A histidine on one of the target's helices marks the site, beside a patch of aliphatic side chains bordered by charged and polar ones. The target is the probable GTP-binding protein EngB from the Terrabacteria group, possibly a single domain of it. The binder is an 84-residue minibinder that faces it with strands and loops. All structures and binding outcomes here come from computation, not experiment.

Target sequence: MIIKKARFITSAAKLSQCPDFNLPEIALLGRSNVGKSSFINGLTNNSKLAKTSNKPGKTRLINLFEFDEKYIVADLPGYGYAKVSKEIQNEWQKNLEEYLLKRDSLKLLVQFIDSRHEIQKNDLQMQEWLFHHKLDSIVIATKIDLTPKSKIQSKINELKKVTQREVLPFSTQNNRYNENIIKLIENSIL

Starting binder: MDKELERRIRRVALRLLENWFRHSKKHTAVEKVTLKDAKGRDVKFMITFLREGDEAFAFVRPIAVDGKPPEESTPPIELRVVKQ

The two are predicted to dock like this:
């Protein structure tokens, strides 16, 4: 199963610029370059839907998409991007937190962690922040096709242990993972 | 969480973090510790250790009070040590 009808709606710098769509919404969280665009493009089978631009010093935006006329996907700026000033990082963090705490339509948070690498401090800081604010989330282990098959399950088990969340694999090479993720999202929010 | 409980869990977590960092090569670990609060309740904490280069971190949060999920939100507790 893939998303059959998906479109980009608009971008917003902060919560006050996000329109009310009267649809349930999910938000995508993760470090910069963790694979959020590949995830959006993979689920929709549309390589051009989510564009990546990582220009230093530019304002990072929330990108809003509509999937199957059923729900909104908010692609948030990546956390922990080291190529921008600390002032810009703090502004992004403030806008991120405001969106997460006050967006009424938001129903589920999806945190992306690259399975090829060890979990990072900022990933755990995000999880602790989510638990502190009692926000529901799931974890997507990206790039699982690049992890040796003999280590996939142990990696998933490690992520479950340290995040205390449901963890699902994602790969651009395996549509069964995509089907499972779509089912979980729709069952959680629809 | 009362301030005395917070001071005690910070002290316990820091000691555990230092010991783990010195004796383990793992990237992460999870420990659980139970302490009594000012009202005599058993507060169970989850402590997650993370190694990054010459630094290590502990992330501490309560996960149960007298066997039940915590009702109150608590500020995140983060501890850091540097390799000696």
């Amino acid at each position: 199963m893939i998303i059959k009808k998906a479109r980009f709606i608009t971008s917003a710098a902060k919560l006050s610029q996000c329109p009310d769509f009267n649809l349930p919404e999910i938000a995508l969280l993760g470090r910069s370059n963790v694979g959020k665009s590949s995830f959006i493009n993979g689920l929709t089978n549309n390589s051009k839907l989510a564009k990546t631009s990582n220009k230093p010093g530019k304002t990072r935006l929330i990108n809003l998409f509509e999937f199957d006329e059923k729900y909104i996907v908010a692609d948030l700026p990546g956390y922990g991007y080291a190529k921008v000033s600390k002032e810009i990082q703090n502004e992004w963090q403030k806008n991120l937190e405001e969106y997460l705490l006050k967006r009424d339509s938001l129903k589920l948070l999806v945190q992306f962690i690259d399975s090829r690498h060890e979990i990072q401090k900022n990933d755990l800081q995000m999880q602790e922040w989510l638990f502190h604010h009692k926000l529901d989330s799931i974890v997507i282990a990206t790039k699982i096709d690049l992890t040796p098959k003999s280590k996939i399950q142990s990696k998933i088990n490690e992520l479950k242990k340290v995040t205390q969340r449901e963890v699902l694999p994602f790969s651009t090479q395996n549509n069964r993972y995509n089907e499972n993720i779509i089912k979980l999202i729709e069952n959680s929010i629809l | 969480m009362d301030k005395e409980l917070e001071r005690r869990i910070r002290r316990v977590a820091l000691r555990l973090l230092e010991n783990w960092f010195r004796h383990s090569k793992k990237h992460t670990a999870v420990e659980k510790v139970t302490l009594k609060d000012a009202k005599g309740r058993d507060v169970k904490f989850m402590i997650t250790f993370l190694r990054e280069g010459d630094e290590a971190f502990a992330f501490v949060r309560p996960i149960a009070v007298d066997g039940k999920p915590p009702e109150e939100s608590t500020p995140p507790i983060e501890l850091r040590v540097v390799k000696q």

Each design makes replacements in the binder and is compared with its parent, the best design so far.

## Design 1

What happens to affinity when R61K and S73D are introduced?

Prediction: Affinity falls sharply. In the parent, R61 on strand 3 forms a salt bridge with target E128 and rests against F131, while loop residue S73 hydrogen-bonds to target H132. The variant cannot be placed reliably, and either replacement could be responsible.

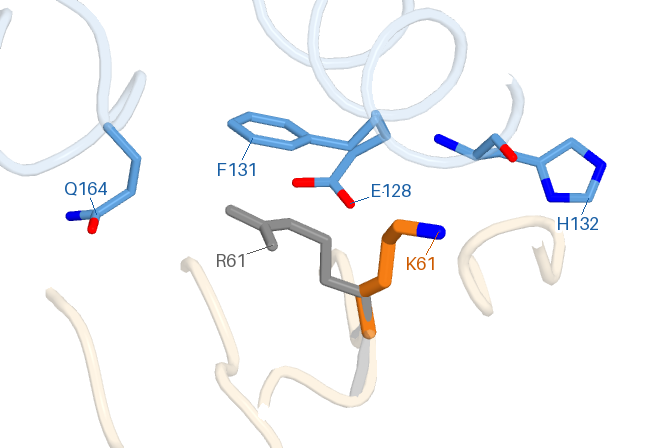
R61K overlaid on the parent's pose near E128, F131, H132 and Q164, with the old side chain gray, the new one orange and target residues blue. In every panel, a dashed line is a polar contact in that particular model; only those that persist from model to model count as bonds in the text.

## Design 2

Do E52Q and E78R compromise recognition of the target?

Prediction: Yes, recognition suffers. On strand 2, Q52 keeps the hydrogen bond to the backbone of target K121. On strand 4, R78 leaves target Q125 to pair with E128, which loses its contacts with binder R61 and F59. The arginines may be competing for one carboxylate.

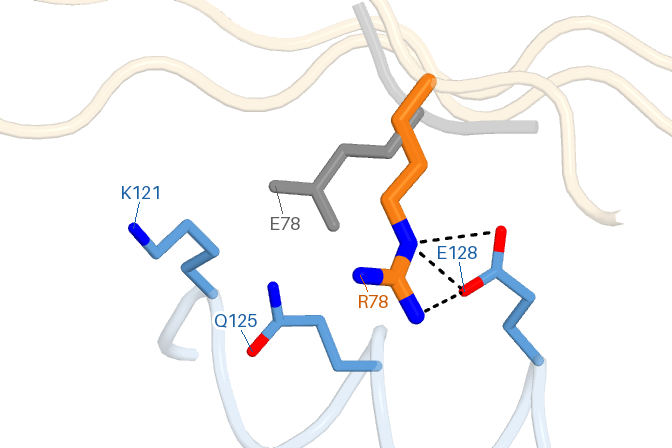
E78R with target K121, Q125 and E128.

## Design 3

Is E78Q a gain or a loss for binding?

Prediction: Seemingly neither. Glutamine preserves the hydrogen bond to target Q125, suggesting that reach and polarity suffice here without charge. The parent stays.

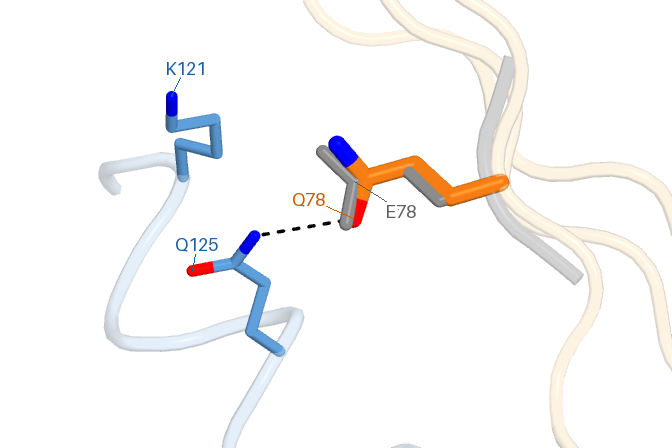
E78Q with target K121 and Q125.

## Design 4

How does affinity respond to L50F with S73A?

Prediction: It drops steeply, and no dependable binding mode emerges. The parent's L50, on strand 2, nestles against target I119, K121 and L124, where a ring may be too bulky. Alanine also removes the hydroxyl facing target H132, so the cause is ambiguous.

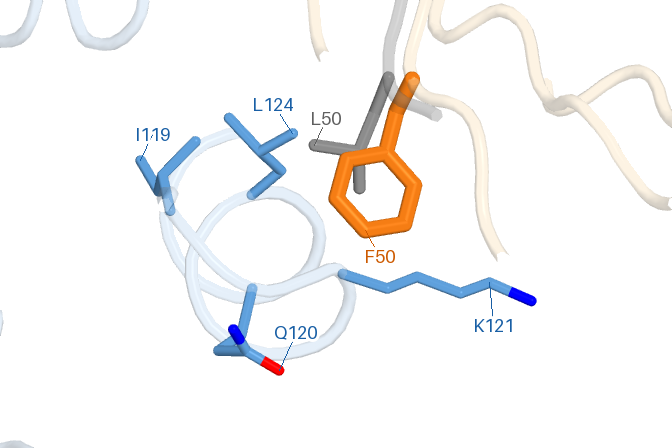
L50F with target I119, Q120, K121 and L124.

## Design 5

Is recognition compromised by R8K and A29G?

Prediction: No, it improves. Neither position 8 in helix 1 nor position 29 in strand 1 touches the target consistently, before or after, so their contacts offer no explanation. Both replacements carry forward in the new parent.

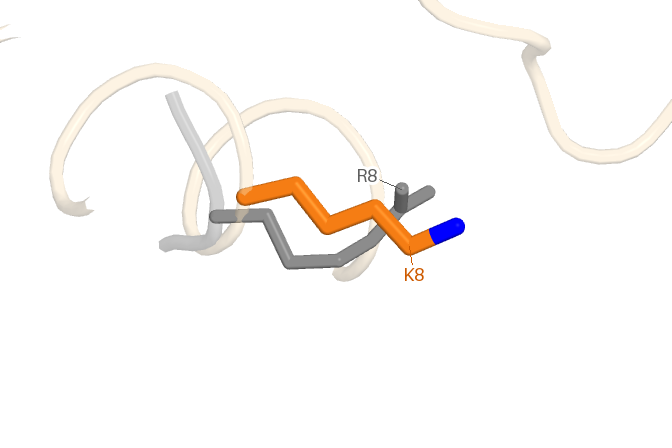
R8K, with no target residue close enough to show.

## Design 6

Would you call H27K with T74R a gain or a loss?

Prediction: Seemingly a large loss. In its loop, K27 still lies against target E118 but lacks the histidine's hydrogen bond to the I119 backbone. R74 retains its backbone bond to target H132, though nearby binder P76 loses touch with that residue. Either disturbance could matter.

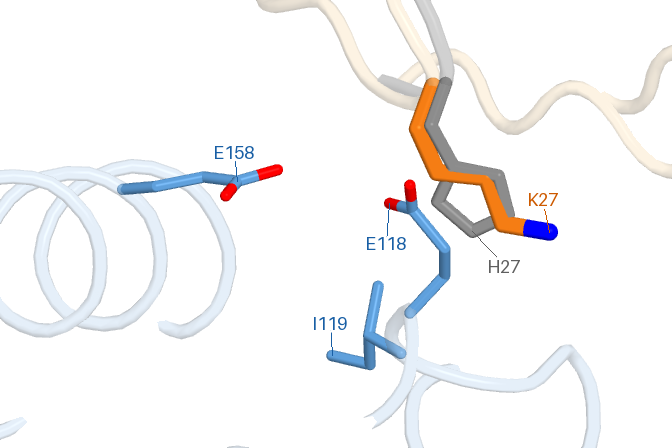
H27K with target E118, I119 and E158.

## Design 7

What happens to affinity with F57W and R61Q, both on strand 3?

Prediction: It falls sharply, leaving no trustworthy pose. Tryptophan enlarges the ring that lay against target K121, and glutamine cannot form the salt bridge to target E128. Their effects cannot be separated.

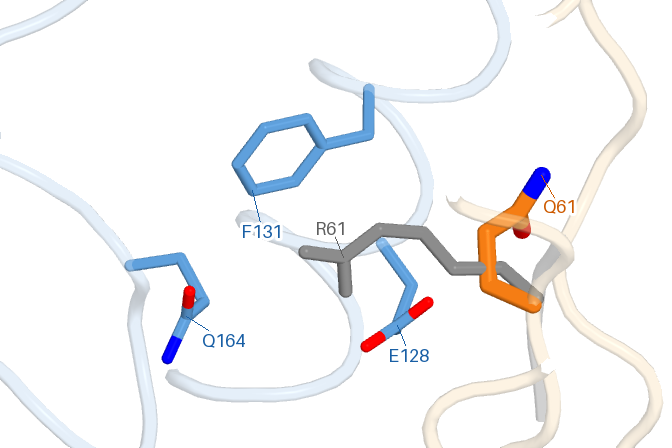
R61Q overlaid on the parent's pose, with target E128, F131 and Q164.

## Design 8

Does F59L compromise recognition?

Prediction: Yes, severely. From strand 3, leucine reaches the same target residues as phenylalanine: L124, Q125 and E128. A flat ring probably covers this stretch of helix more snugly than a smaller, branched side chain.

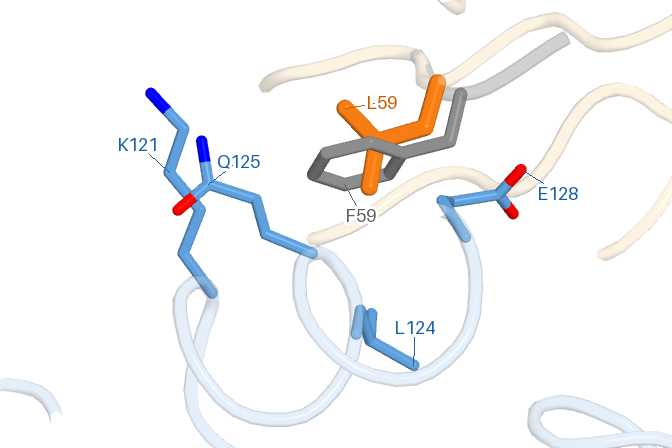
F59L with target K121, L124, Q125 and E128.

## Design 9

Does F59Y with P75G count as a gain or a loss?

Prediction: Seemingly a heavy loss. Tyrosine keeps the contacts with target L124, Q125 and E128, and loop position 75 still only grazes target H132. The added hydroxyl may fit poorly, or glycine may loosen the loop.

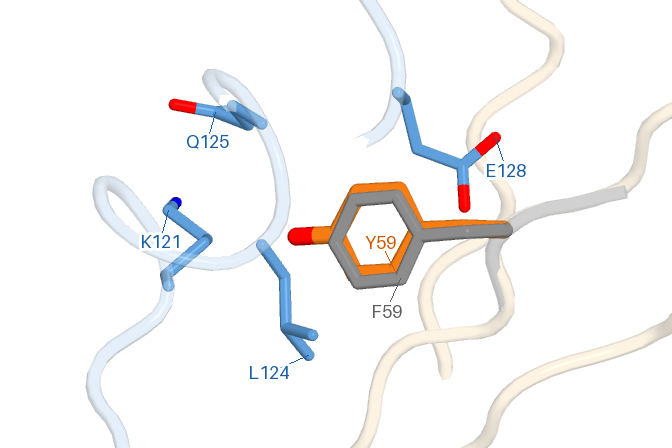
F59Y with target K121, L124, Q125 and E128.

## Design 10

What does P75F do to affinity?

Prediction: Affinity falls. Both side chains merely brush target H132, so direct contact explains little. Proline restricts the backbone and may help shape the loop that carries binder S73, T74 and P76.

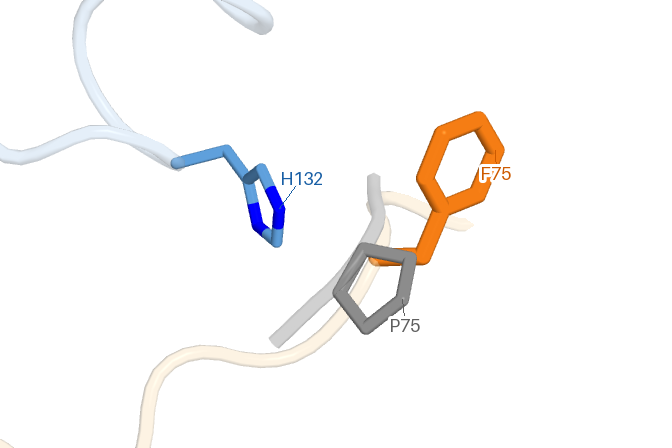
P75F with target H132.

## Design 11

Does E52A impair recognition?

Prediction: Yes, recognition weakens. Glutamate hydrogen-bonds to the backbone of target K121, whereas alanine makes no lasting contact. A longer, polar side chain may better suit this edge of the site.

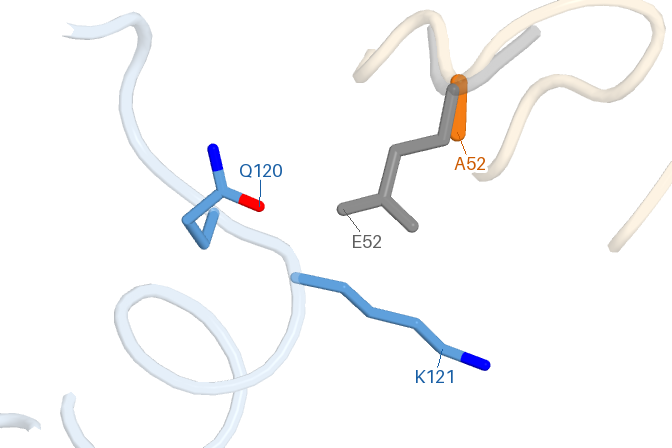
E52A with target Q120 and K121.

## Design 12

In your view, is L50Q with F59K a gain or a loss?

Prediction: Seemingly a major loss, with no convincing docked arrangement. Both original side chains lie against target L124. Putting an amide and a charge there plausibly spoils the hydrophobic center of the interface.

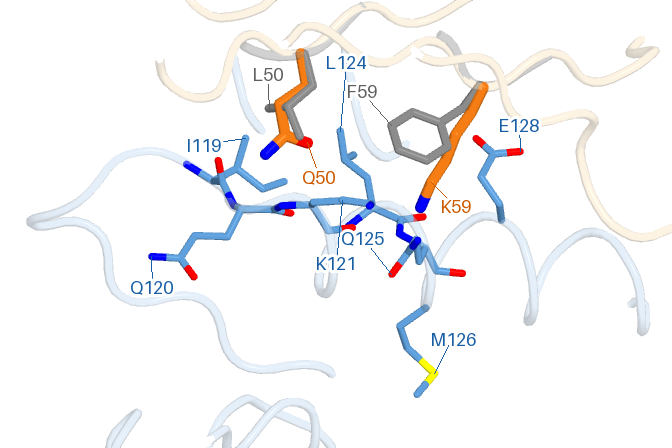
L50Q and F59K overlaid on the parent's pose, with target I119, Q120, K121, L124, Q125, M126 and E128.

## Design 13

Where does affinity go when T28L and P75Q are introduced?

Prediction: Far down. On strand 1, threonine hydrogen-bonds to target E158 and touches V162, while leucine only leans on I119 and E158. Q75 remains peripheral, but a hydrogen bond to target H132 shifts from binder S73 to T74. Losing either the hydroxyl or the proline could be costly.

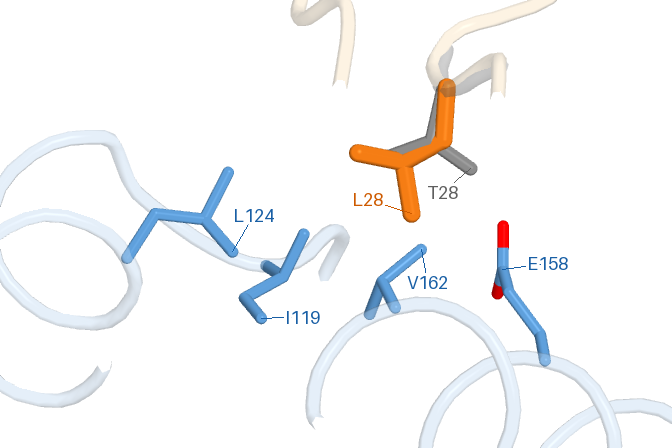
T28L with target I119, L124, E158 and V162.

## Design 14

Does E71L compromise recognition?

Prediction: No, it is essentially unaffected. This loop position hardly reaches target K134 with either side chain, which probably explains its tolerance. The replacement is not kept.

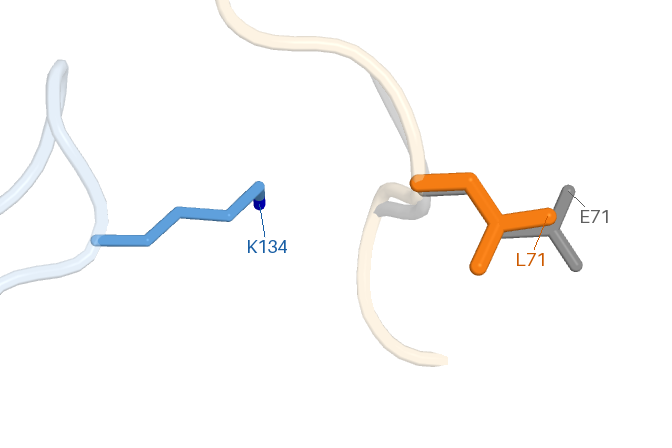
E71L with target K134.

## Design 15

Is V30I with E78D a gain or a loss?

Prediction: Seemingly a loss. On strand 1, isoleucine keeps valine's contacts with target K161 and V162. In this parent, E78 forms a salt bridge with target K121 and a hydrogen bond with Q125, and the shorter aspartate loses both. Reduced reach is the likelier cause, though it is not isolated.

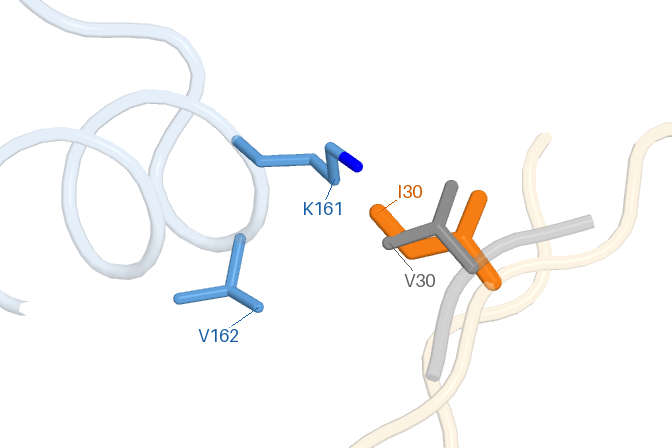
V30I with target K161 and V162.

## Design 16

What happens to affinity when M46F is introduced?

Prediction: Affinity rises. On strand 2, phenylalanine lies against target Q164 as methionine did, and neighboring binder T48 now touches target L124. A rigid ring may offer a better packing surface than a flexible chain. M46F joins the parent.

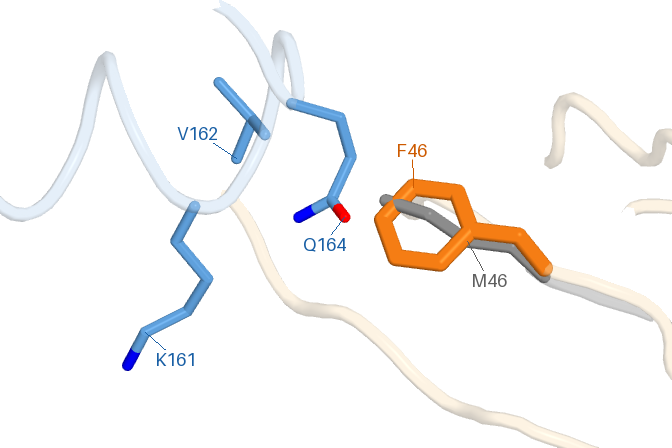
M46F with target K161, V162 and Q164.

## Design 17

Do T48V and E52Q compromise recognition?

Prediction: No, recognition improves. Valine swaps threonine's hydroxyl for a methyl group against target L124 and V162, plausibly a better match for these nonpolar neighbors. Q52 gives up the backbone hydrogen bond and only skims target Q120 and K121, so that bond appears dispensable here. Neither replacement earns sole credit, and both are kept.

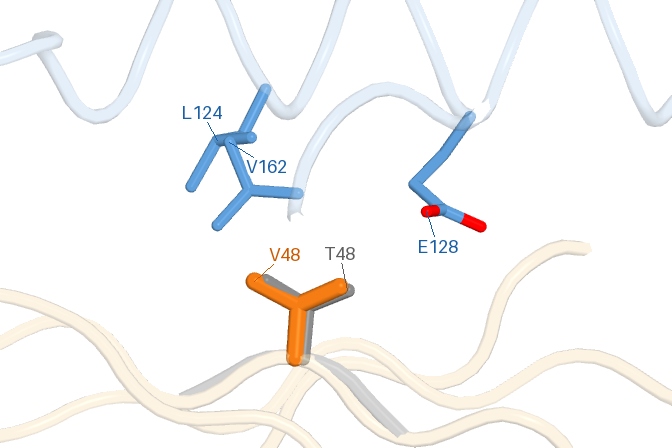
T48V with target L124, E128 and V162.

## What the predictions favor

Design 17 is the best overall, carrying R8K, A29G, M46F, T48V and E52Q. It is predicted to bind far better than the starting binder, with a confidently modelled interface.

Final binder: MDKELERKIRRVALRLLENWFRHSKKHTGVEKVTLKDAKGRDVKFFIVFLRQGDEAFAFVRPIAVDGKPPEESTPPIELRVVKQ

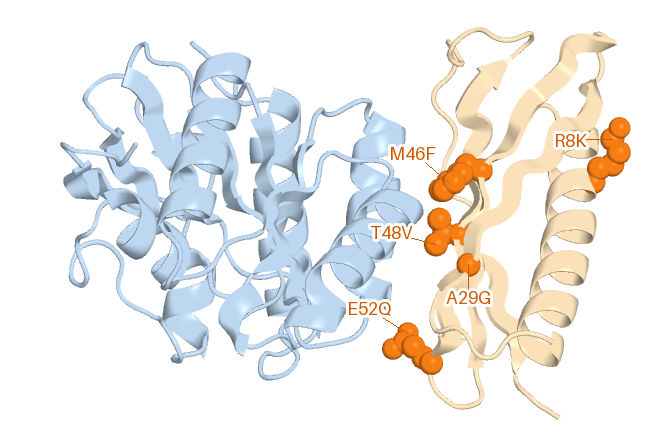
The final complex, with the target pale blue, the binder pale orange and side chains that differ from the start as orange spheres.

The predictions favor a close-fitting nonpolar center, with binder V48, L50 and F59 around target L124. Phenylalanines at binder positions 46 and 57 flank it, against target Q164 and K121, while V30 meets K161 and V162.

Around that center, the favored binder supplies polar partners: H27 for the backbone of target I119, T28 for E158, R61 for E128, and S73 and the T74 backbone for H132. Most were changed only in pairs, so their individual importance is uncertain. Binder position 78 appears to need the reach of glutamate or glutamine toward target Q125, and position 75 does best as proline.

The predictions argue against leucine at binder position 59 and alanine at 52. More tentatively, they discourage polar replacements in the center, extra bulk at 50, and a second arginine competing for target E128.